Biochemist: Which surface does the binder cover on our target, the DUF2283 domain-containing protein from the Microgenomates group?

The target sequence is: MSVKYYSEDDILVIKLSKTPYDFAEKEGNFVVHFSKNNKPVRIEILKASKFIKETNSSLPVSLRRTFSSV

The starting antibody Fv is: VH: EVKLLESGGGLVQPGGSQKLSCAASGFTSSNPLMSWVRQAPGKGLEWIGEINTNNGVTNYTPSLKDKFIISRDNAKNTLYLQMSKVRSEDTALYYCARNKLPGLKYWGQGTTLTVSS VL: DIVMTQAAFSNPVTLGTSASISCRSSKSVVLFFFFQPLYWYLQKPGQSPQLLIYQASNRASGVPDRFSSSGSGTDFTLRISRVEAEDVGVYYCAQGFERPLTFGGGTKLEIK

The two are predicted to dock like this:
């Protein structure tokens, strides 16, 4: 699993596996990418700074450090 | 605008075969996954399986995979459920649904299969 | 397979009071700490199931704000404040964390 924040677009990208995705589905500010075997492989969080602000105390330490450095 | 309509139910004798259909209208370009779910009289919901309508990949509840075949005809926007060797415990209301991350968002009205005992 | 466990009946409630319905999964359904593919459905008498809650805590479009859901990991609760007669039916939880998709056995909301 890897996490990367793209500050210019305010998007947080979480890669769950290296498997290629087949389709994506948006739920609110979440875009979830699925493999051809219907497994989640990637999550994009739109408007990520607002999301982080609203969930700050429940974030893993590694994610909090990521947003503190930007 | 998305509508799902099941058909093909009715009375079937034990050991017989049946093919249920689900006509989709208002088809969207979002999630390609579609499911069949059944509900025996007075019982809860049981997921049978799903198909990815783009590539034809299926997943089934393991205990049901030998009984059911899910297929689709994209030209007709139609999902199918083929059953074989039906038994009385297969008597149920059969729903089609769009399965996606927010669960099964759109459901049909269901079609009833009754297996005579 | 993930087993979803619900009591068959809620504690009976008086109209206008709050109700709670519990759901327990045999395995954590946390995909990512805030992303839990846990769903709640209502099946009113004679109707198809309708989606109430997605991703453990989000109300589906058109669902009144008196419905809310809480919980994490393996224990989830649907709360209905100010229960109305139209809320009568069977409530199912379901997980989308892994295949096969599985439903709880359903909890019937009882009104005193």
């Amino acid at each position: 699993m890897s996490v990367k924040y793209y500050s210019e677009d305010d998007i947080l990208v979480i890669k769950l596996s290296k498997t290629p995705y087949d389709f994506a589905e948006k739920e609110g500010n979440f875009v979830v990418h699925f493999s051809k075997n219907n497994k989640p492989v990637r999550i994009e969080i739109l408007k990520a700074s607002k999301f982080i602000k609203e969930t700050n105390s429940s974030l893993p330490v590694s994610l909090r450090r990521t947003f503190s450095s930007v | 605008e998305v509508k799902l309509l099941e058909s093909g139910g009715g009375l079937v004798q034990p050991g017989g075969s049946q093919k249920l259909s689900c006509a989709a209208s208002g088809f969207t370009s979002s999630n390609p996954l579609m499911s069949w779910v059944r509900q025996a009289p007075g019982k809860g919901l049981e997921w049978i399986g799903e198909i990815n309508t783009n590539n034809g990949v299926t997943n089934y509840t393991p205990s049901l995979k030998d009984k059911f075949i899910i297929s689709r005809d994209n030209a007709k926007n139609t999902l199918y459920l083929q059953m074989s060797k039906v038994r009385s415990e297969d008597t149920a209301l059969y729903y089609c649904a769009r399965n996606k991350l927010p669960g099964l968002k759109y459901w049909g009205q269901g079609t009833t299969l009754t297996v005579s005992s | 397979d993930i087993v979803m466990t619900q009591a068959a009946f809620s504690n009976p409630v008086t109209l206008g009071t709050s109700a709670s319905i519990s759901c327990r999964s045999s395995k954590s359904v946390v995909l990512f700490f805030f992303f839990q593919p846990l769903y709640w459905y209502l099946q009113k008498p004679g109707q198809s199931p309708q989606l109430l809650i997605y991703q453990a805590s989000n109300r589906a479009s058109g669902v009144p704000d008196r419905f809310s859901s809480s919980g994490s990991g393996t224990d989830f609760t649907l709360r209905i404040s100010r229960v109305e007669a139209e809320d009568v039916g069977v409530y199912y939880c379901a997980q989308g964390f892994e295949r096969p998709l599985t439903f709880g056995g359903g909890t019937k909301l009882e009104i005193k």

Structural biologist: Mostly strands, with adjoining loops and part of a helix. Everything I say about binding, structures and outcomes alike, is computed rather than measured. Residues are numbered sequentially along each chain, without an antibody numbering scheme.

Biochemist: The starting Fv is our working design. Tell me if heavy Asn99 to Gln, in CDR-H3, compromises binding.

Structural biologist: No, predicted binding is about the same. The amide gains reach, but neither version has a dependable placement on the target, so Asn stays.

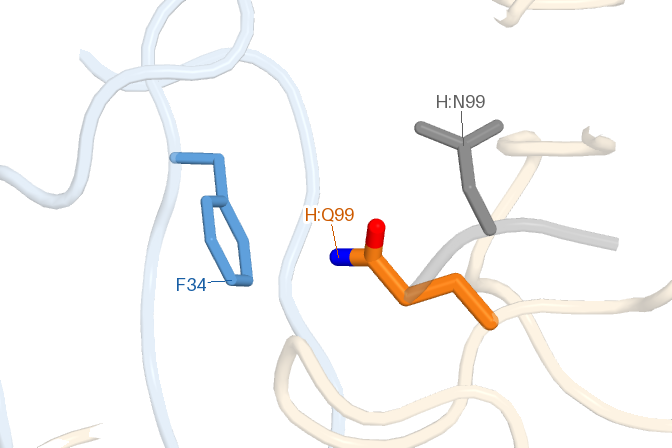
Heavy Asn99 to Gln with target Phe34, showing the old side chain in gray, the new in orange and the target in blue. Each close-up shows one of several predicted models, with close polar atoms joined by dashes; the text follows the consensus of the predictions, so the two can differ.

Biochemist: Does the candidate with heavy Lys100 to Gly, next along the loop, retain less affinity?

Structural biologist: No, it is predicted to retain about as much. A long, positively charged side chain goes, and the binding position remains uncertain. We keep Lys.

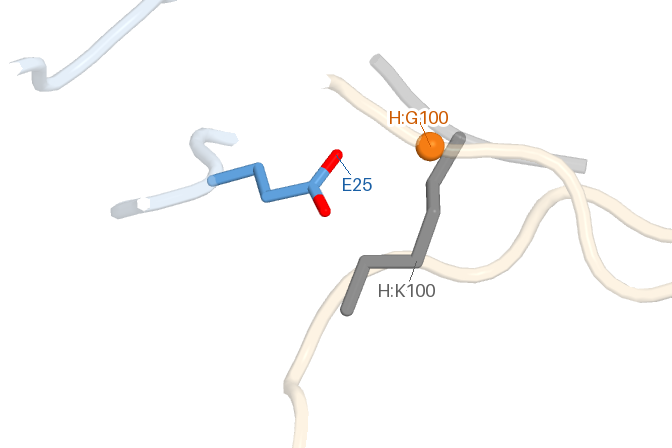
Heavy Lys100 to Gly, with target Glu25.

Biochemist: Following light Phe34 to Trp, in CDR-L1, how does the binder compare with the working design?

Structural biologist: It is expected to bind comparably. The larger ring brings no clear binding arrangement, so Phe stays.

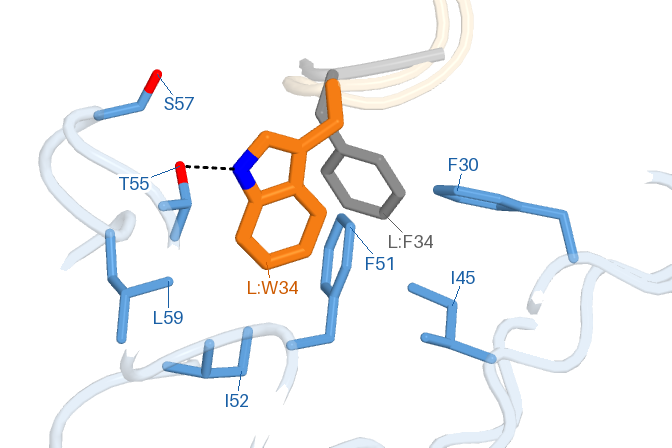
Light Phe34 to Trp, with target residues including Phe30, Ile45 and Phe51.

Biochemist: Does light Tyr54 to Gly, in the framework, undermine the working design?

Structural biologist: No, it keeps pace in the predictions. With neither complex well defined, I can't tell what the ring contributes. Tyr remains.

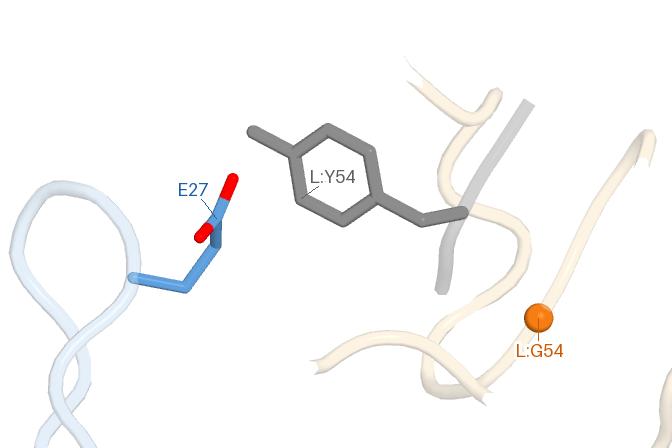
Light Tyr54 to Gly, with target Glu27.

Biochemist: Tell me if heavy Leu101 to His, in CDR-H3, compromises binding.

Structural biologist: Yes, predicted binding is weaker, so we keep Leu. The position may prefer a nonpolar side chain to a polar ring, though there are no trustworthy contacts to confirm that.

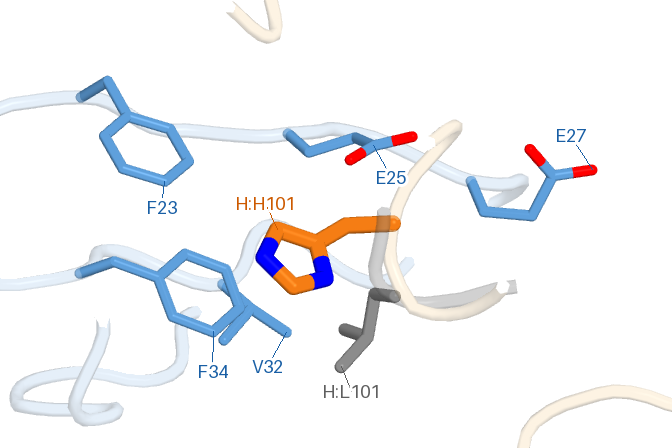
Heavy Leu101 to His, with target residues including Glu25, Val32 and Phe34.

Biochemist: Does light Phe32 to Tyr, in CDR-L1, leave less affinity?

Structural biologist: No, computed affinity is similar. The docking is too uncertain to assign the new hydroxyl a partner, and Phe stays.

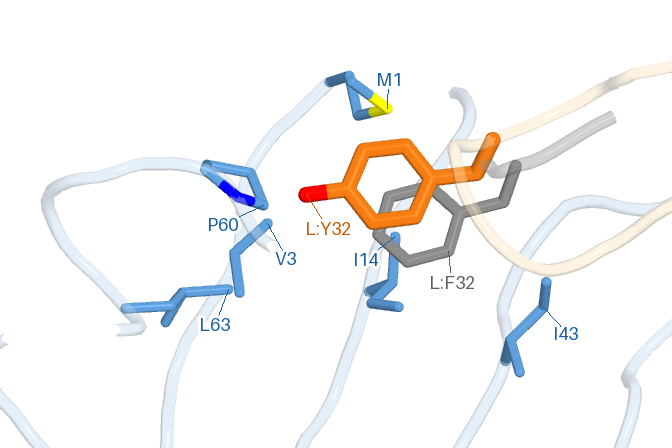
Light Phe32 to Tyr, with target residues including Met1, Ile14 and Ile43.

Biochemist: Following heavy Pro32 to Val, in CDR-H1, how does binding compare?

Structural biologist: It is comparable in the models. Replacing proline can loosen a backbone, but the Fv's placement is still unresolved. We keep Pro.

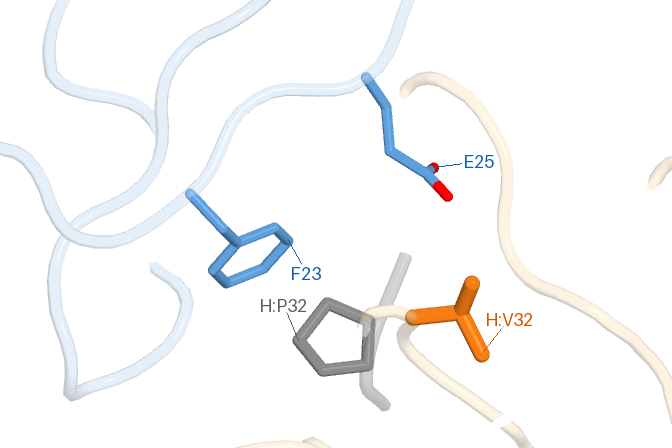
Heavy Pro32 to Val, with target Phe23 and Glu25.

Biochemist: Does light Phe34 to Leu undermine the working design?

Structural biologist: No, it is predicted to keep pace. Like Trp, the smaller Leu leaves the complex poorly defined, and Phe remains.

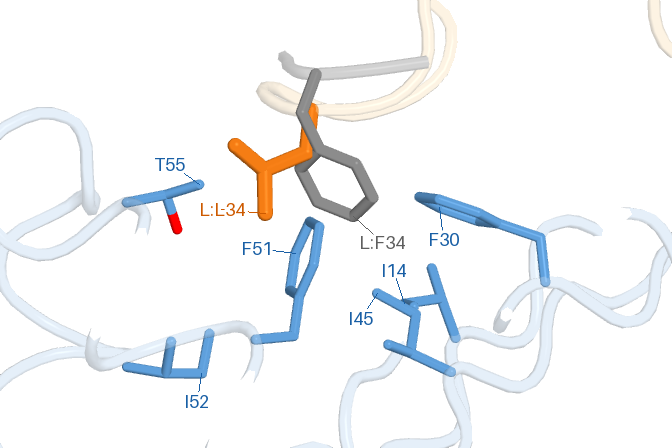
Light Phe34 to Leu, with target residues including Phe30, Ile45 and Phe51.

Biochemist: Tell me if light Leu101 to Tyr, in CDR-L3, compromises binding.

Structural biologist: No, modelled binding is essentially unchanged. I can't reliably locate the added ring against the target. The working design is still the starting sequence.

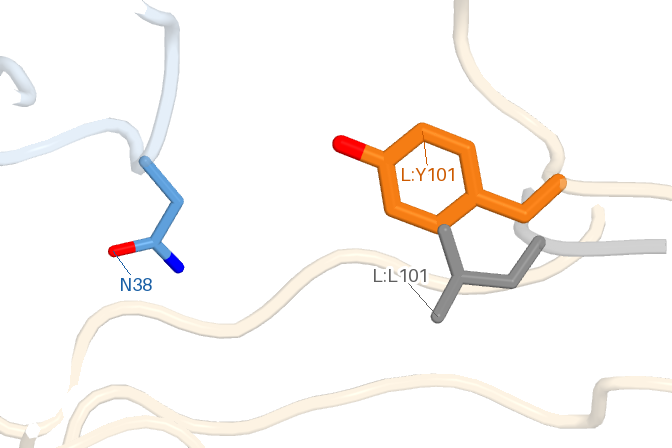
Light Leu101 to Tyr, with target Asn38.

Biochemist: Does the candidate with heavy Leu33 to Met, in CDR-H1, retain less affinity?

Structural biologist: No, it is predicted to hold far more, and it becomes the working design. The Fv now takes up a credible position, with heavy Met33 resting against target Phe23 and Asn38. Methionine is unbranched and flexible, and its sulfur sits well beside aromatic rings, so it may fit where branched leucine is awkward.

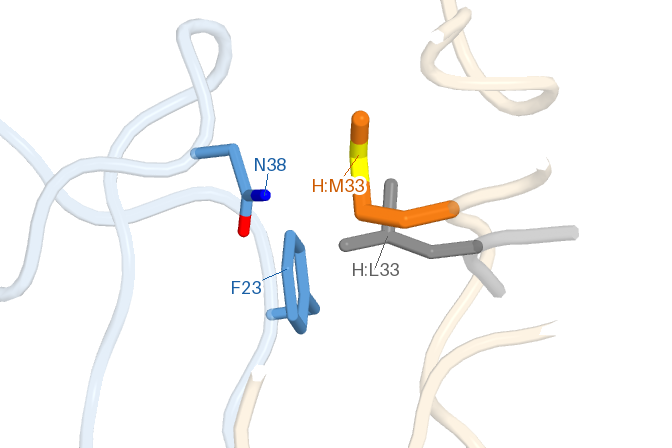
Heavy Leu33 to Met, with target Phe23 and Asn38.

Biochemist: Following light Phe34 to Ile, how does binding compare?

Structural biologist: Predicted binding is comparable. Phe lies against target Phe30 and Phe51, and Ile keeps both while also meeting target Ile45. This hydrophobic patch seems to accept an aliphatic side chain as readily as a ring. We stay with Phe.

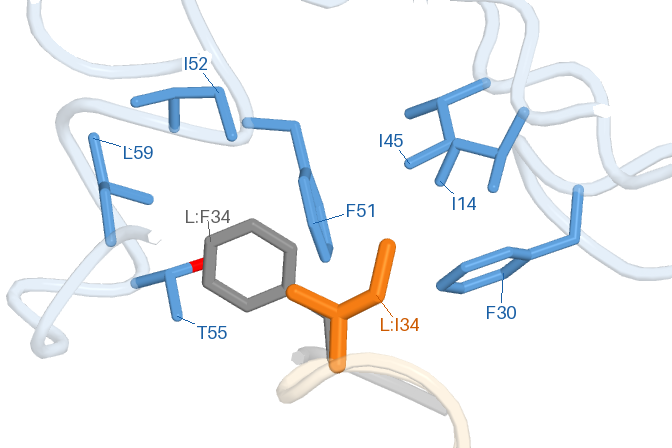
Light Phe34 to Ile, with target residues including Phe30, Ile45 and Phe51.

Biochemist: Does heavy Met33 to Asn undermine what the working design does well?

Structural biologist: Yes, computed binding falls. Asn only grazes target Phe23 and Asn38, probably being too short and polar to fill the space. CDR-H2 suffers too: heavy Asn52 loses its hydrogen bond to the backbone of target Lys36, heavy Asn54 loses its bond to target Asp22, and heavy Val57 comes away from target Asn37. Met stays.

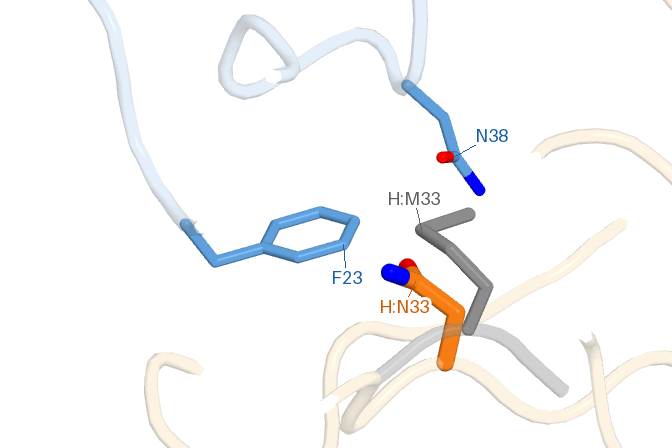
Heavy Met33 to Asn, with target Phe23 and Asn38.

Biochemist: Tell me if heavy Asn99 to Gln compromises binding with heavy Met33 present.

Structural biologist: It doesn't; it strengthens predicted binding, and we carry it forward. Asn hardly reaches target Asn38, whereas Gln, one methylene longer, hydrogen-bonds to it. The same substitution makes no clear difference in the starting design, which suggests that the reach helps only once the Fv is seated.

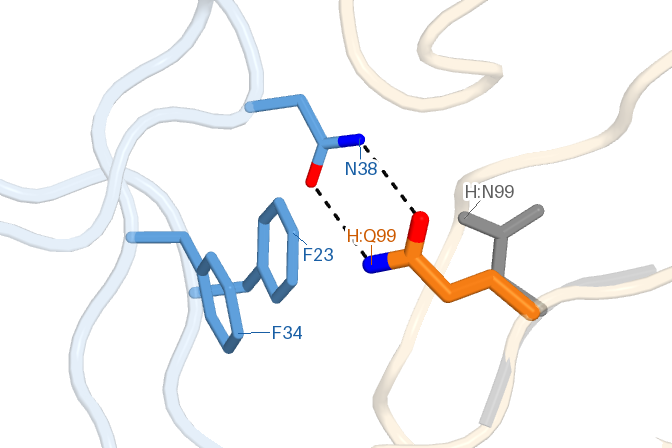
Heavy Asn99 to Gln, with target Phe23, Phe34 and Asn38.

Biochemist: Does the candidate combining heavy Asn59 to Gly, in CDR-H2, and light Phe35 to Val, in CDR-L1, retain less affinity?

Structural biologist: Yes, it is expected to retain less, so neither is kept. Gly gives up the hydrogen bond from heavy Asn59 to the backbone of target Asn37. Light Phe35 spans target Val32, Pro40 and Ile43, while the smaller Val reaches only Ile43. Heavy Leu101 also loses touch with target Phe34. Either substitution, or both, could be responsible.

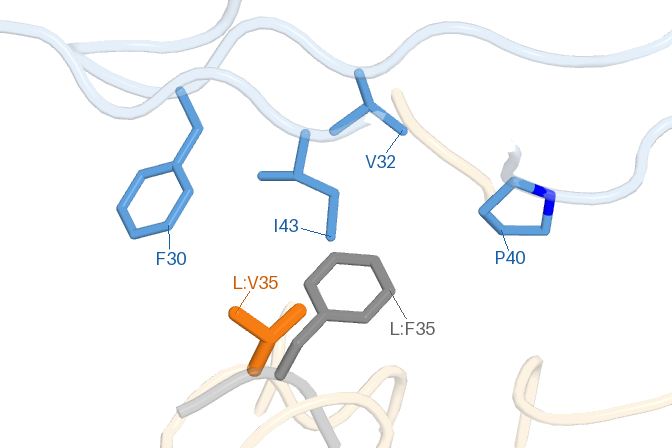
Light Phe35 to Val, with target Phe30, Val32, Pro40 and Ile43.

Biochemist: Following light Phe32 to Tyr together with light Phe97 to Val, in CDR-L3, how does binding compare?

Structural biologist: It is modelled as comparable. Tyr preserves the ring's contacts with target Met1 and Ile14 and adds target Pro60. Neither Phe nor Val at light position 97 touches the target consistently. The existing packing largely survives, which may explain the tie, and we adopt neither.

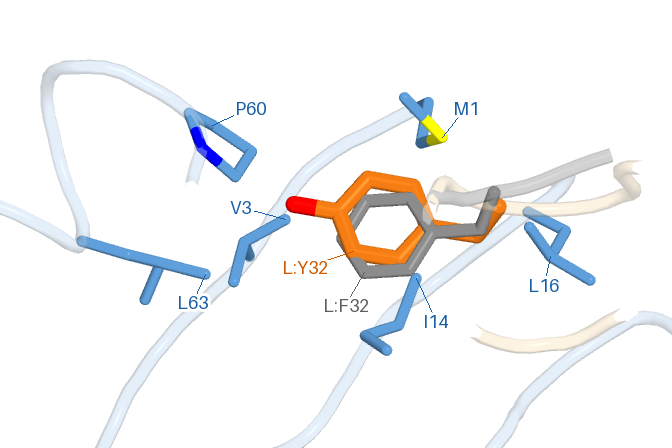
Light Phe32 to Tyr, with target residues including Met1, Ile14 and Pro60.

Biochemist: Do heavy Leu101 to Met and heavy Pro102 to Leu, together in CDR-H3, undermine the working design?

Structural biologist: No, they are predicted to improve on it, and both are carried forward. Met keeps the backbone hydrogen bond to target Glu25 and the packing against target Glu25, Glu27 and Val32, while trading target Phe34 for Lys26. Heavy Leu102 now covers target Phe34 and Pro40, where Pro has no lasting contact. Heavy Lys100 loses its salt bridge to target Glu25, though in this candidate it pairs with target Glu27. Broader nonpolar coverage may explain the gain, but I can't credit either substitution alone.

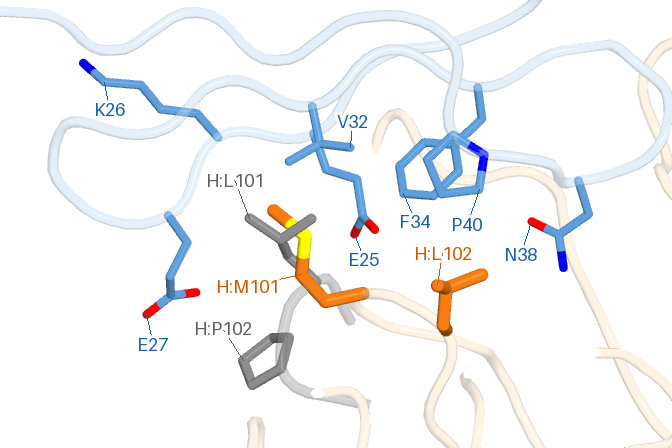
Heavy Leu101 to Met and Pro102 to Leu, with target residues including Glu25, Lys26, Phe34 and Pro40.

Biochemist: Tell me if returning heavy Met33 to Leu compromises binding.

Structural biologist: Yes, predicted binding is far worse, so Met stays. Leu still lies against target Phe23 and Asn38, so the local contacts don't explain the drop. Elsewhere, heavy Asn59 loses its hydrogen bond to the backbone of target Asn37, and light Phe32 leaves target Leu16 and Ile43. Light Leu31 picks up target Pro40, and light Phe33 picks up target Pro60 and Leu63. My inference is that the branched side chain shifts how the whole Fv sits.

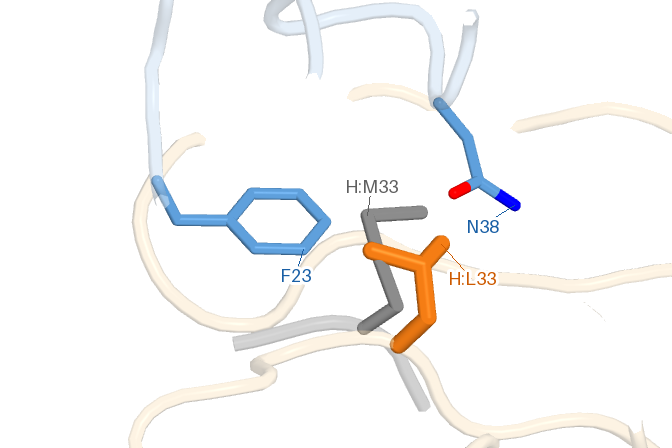
Heavy Met33 to Leu, with target Phe23 and Asn38.

Biochemist: Which design comes out best overall?

Structural biologist: The one carrying heavy Leu33 to Met, Asn99 to Gln, Leu101 to Met and Pro102 to Leu, with the light chain unchanged. It is predicted to bind far better than the start, with moderate confidence in the interface.

Its sequence is: VH: EVKLLESGGGLVQPGGSQKLSCAASGFTSSNPMMSWVRQAPGKGLEWIGEINTNNGVTNYTPSLKDKFIISRDNAKNTLYLQMSKVRSEDTALYYCARQKMLGLKYWGQGTTLTVSS VL: DIVMTQAAFSNPVTLGTSASISCRSSKSVVLFFFFQPLYWYLQKPGQSPQLLIYQASNRASGVPDRFSSSGSGTDFTLRISRVEAEDVGVYYCAQGFERPLTFGGGTKLEIK

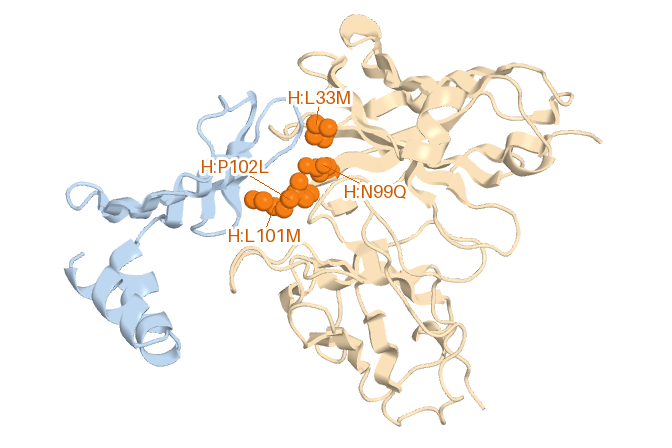
The whole final complex, with the target pale blue, the binder pale orange and the side chains that differ from the start as orange spheres.

Biochemist: What does this target want from a binder?

Structural biologist: Above all, the predictions favor Met at heavy position 33, against target Phe23 and Asn38. With that in place, they favor Gln at heavy 99, long enough to hydrogen-bond to target Asn38, and the nonpolar pair of heavy Met101 and Leu102 over target Val32, Phe34 and Pro40.

Around these, the best model has polar partners: heavy Asn52, Asn54 and Asn59 for target Asp22 and the backbone of target Lys36 and Asn37, and heavy Lys100 and light Tyr54 for target Glu27. Light Phe32 through Phe35 cover a hydrophobic surface that includes target Ile14, Phe30, Ile43 and Phe51, with Ile tolerated at light 34.

The predictions argue against Leu or Asn at heavy 33, against shrinking heavy Asn59 and light Phe35 together and, with less structural support, against His at heavy 101.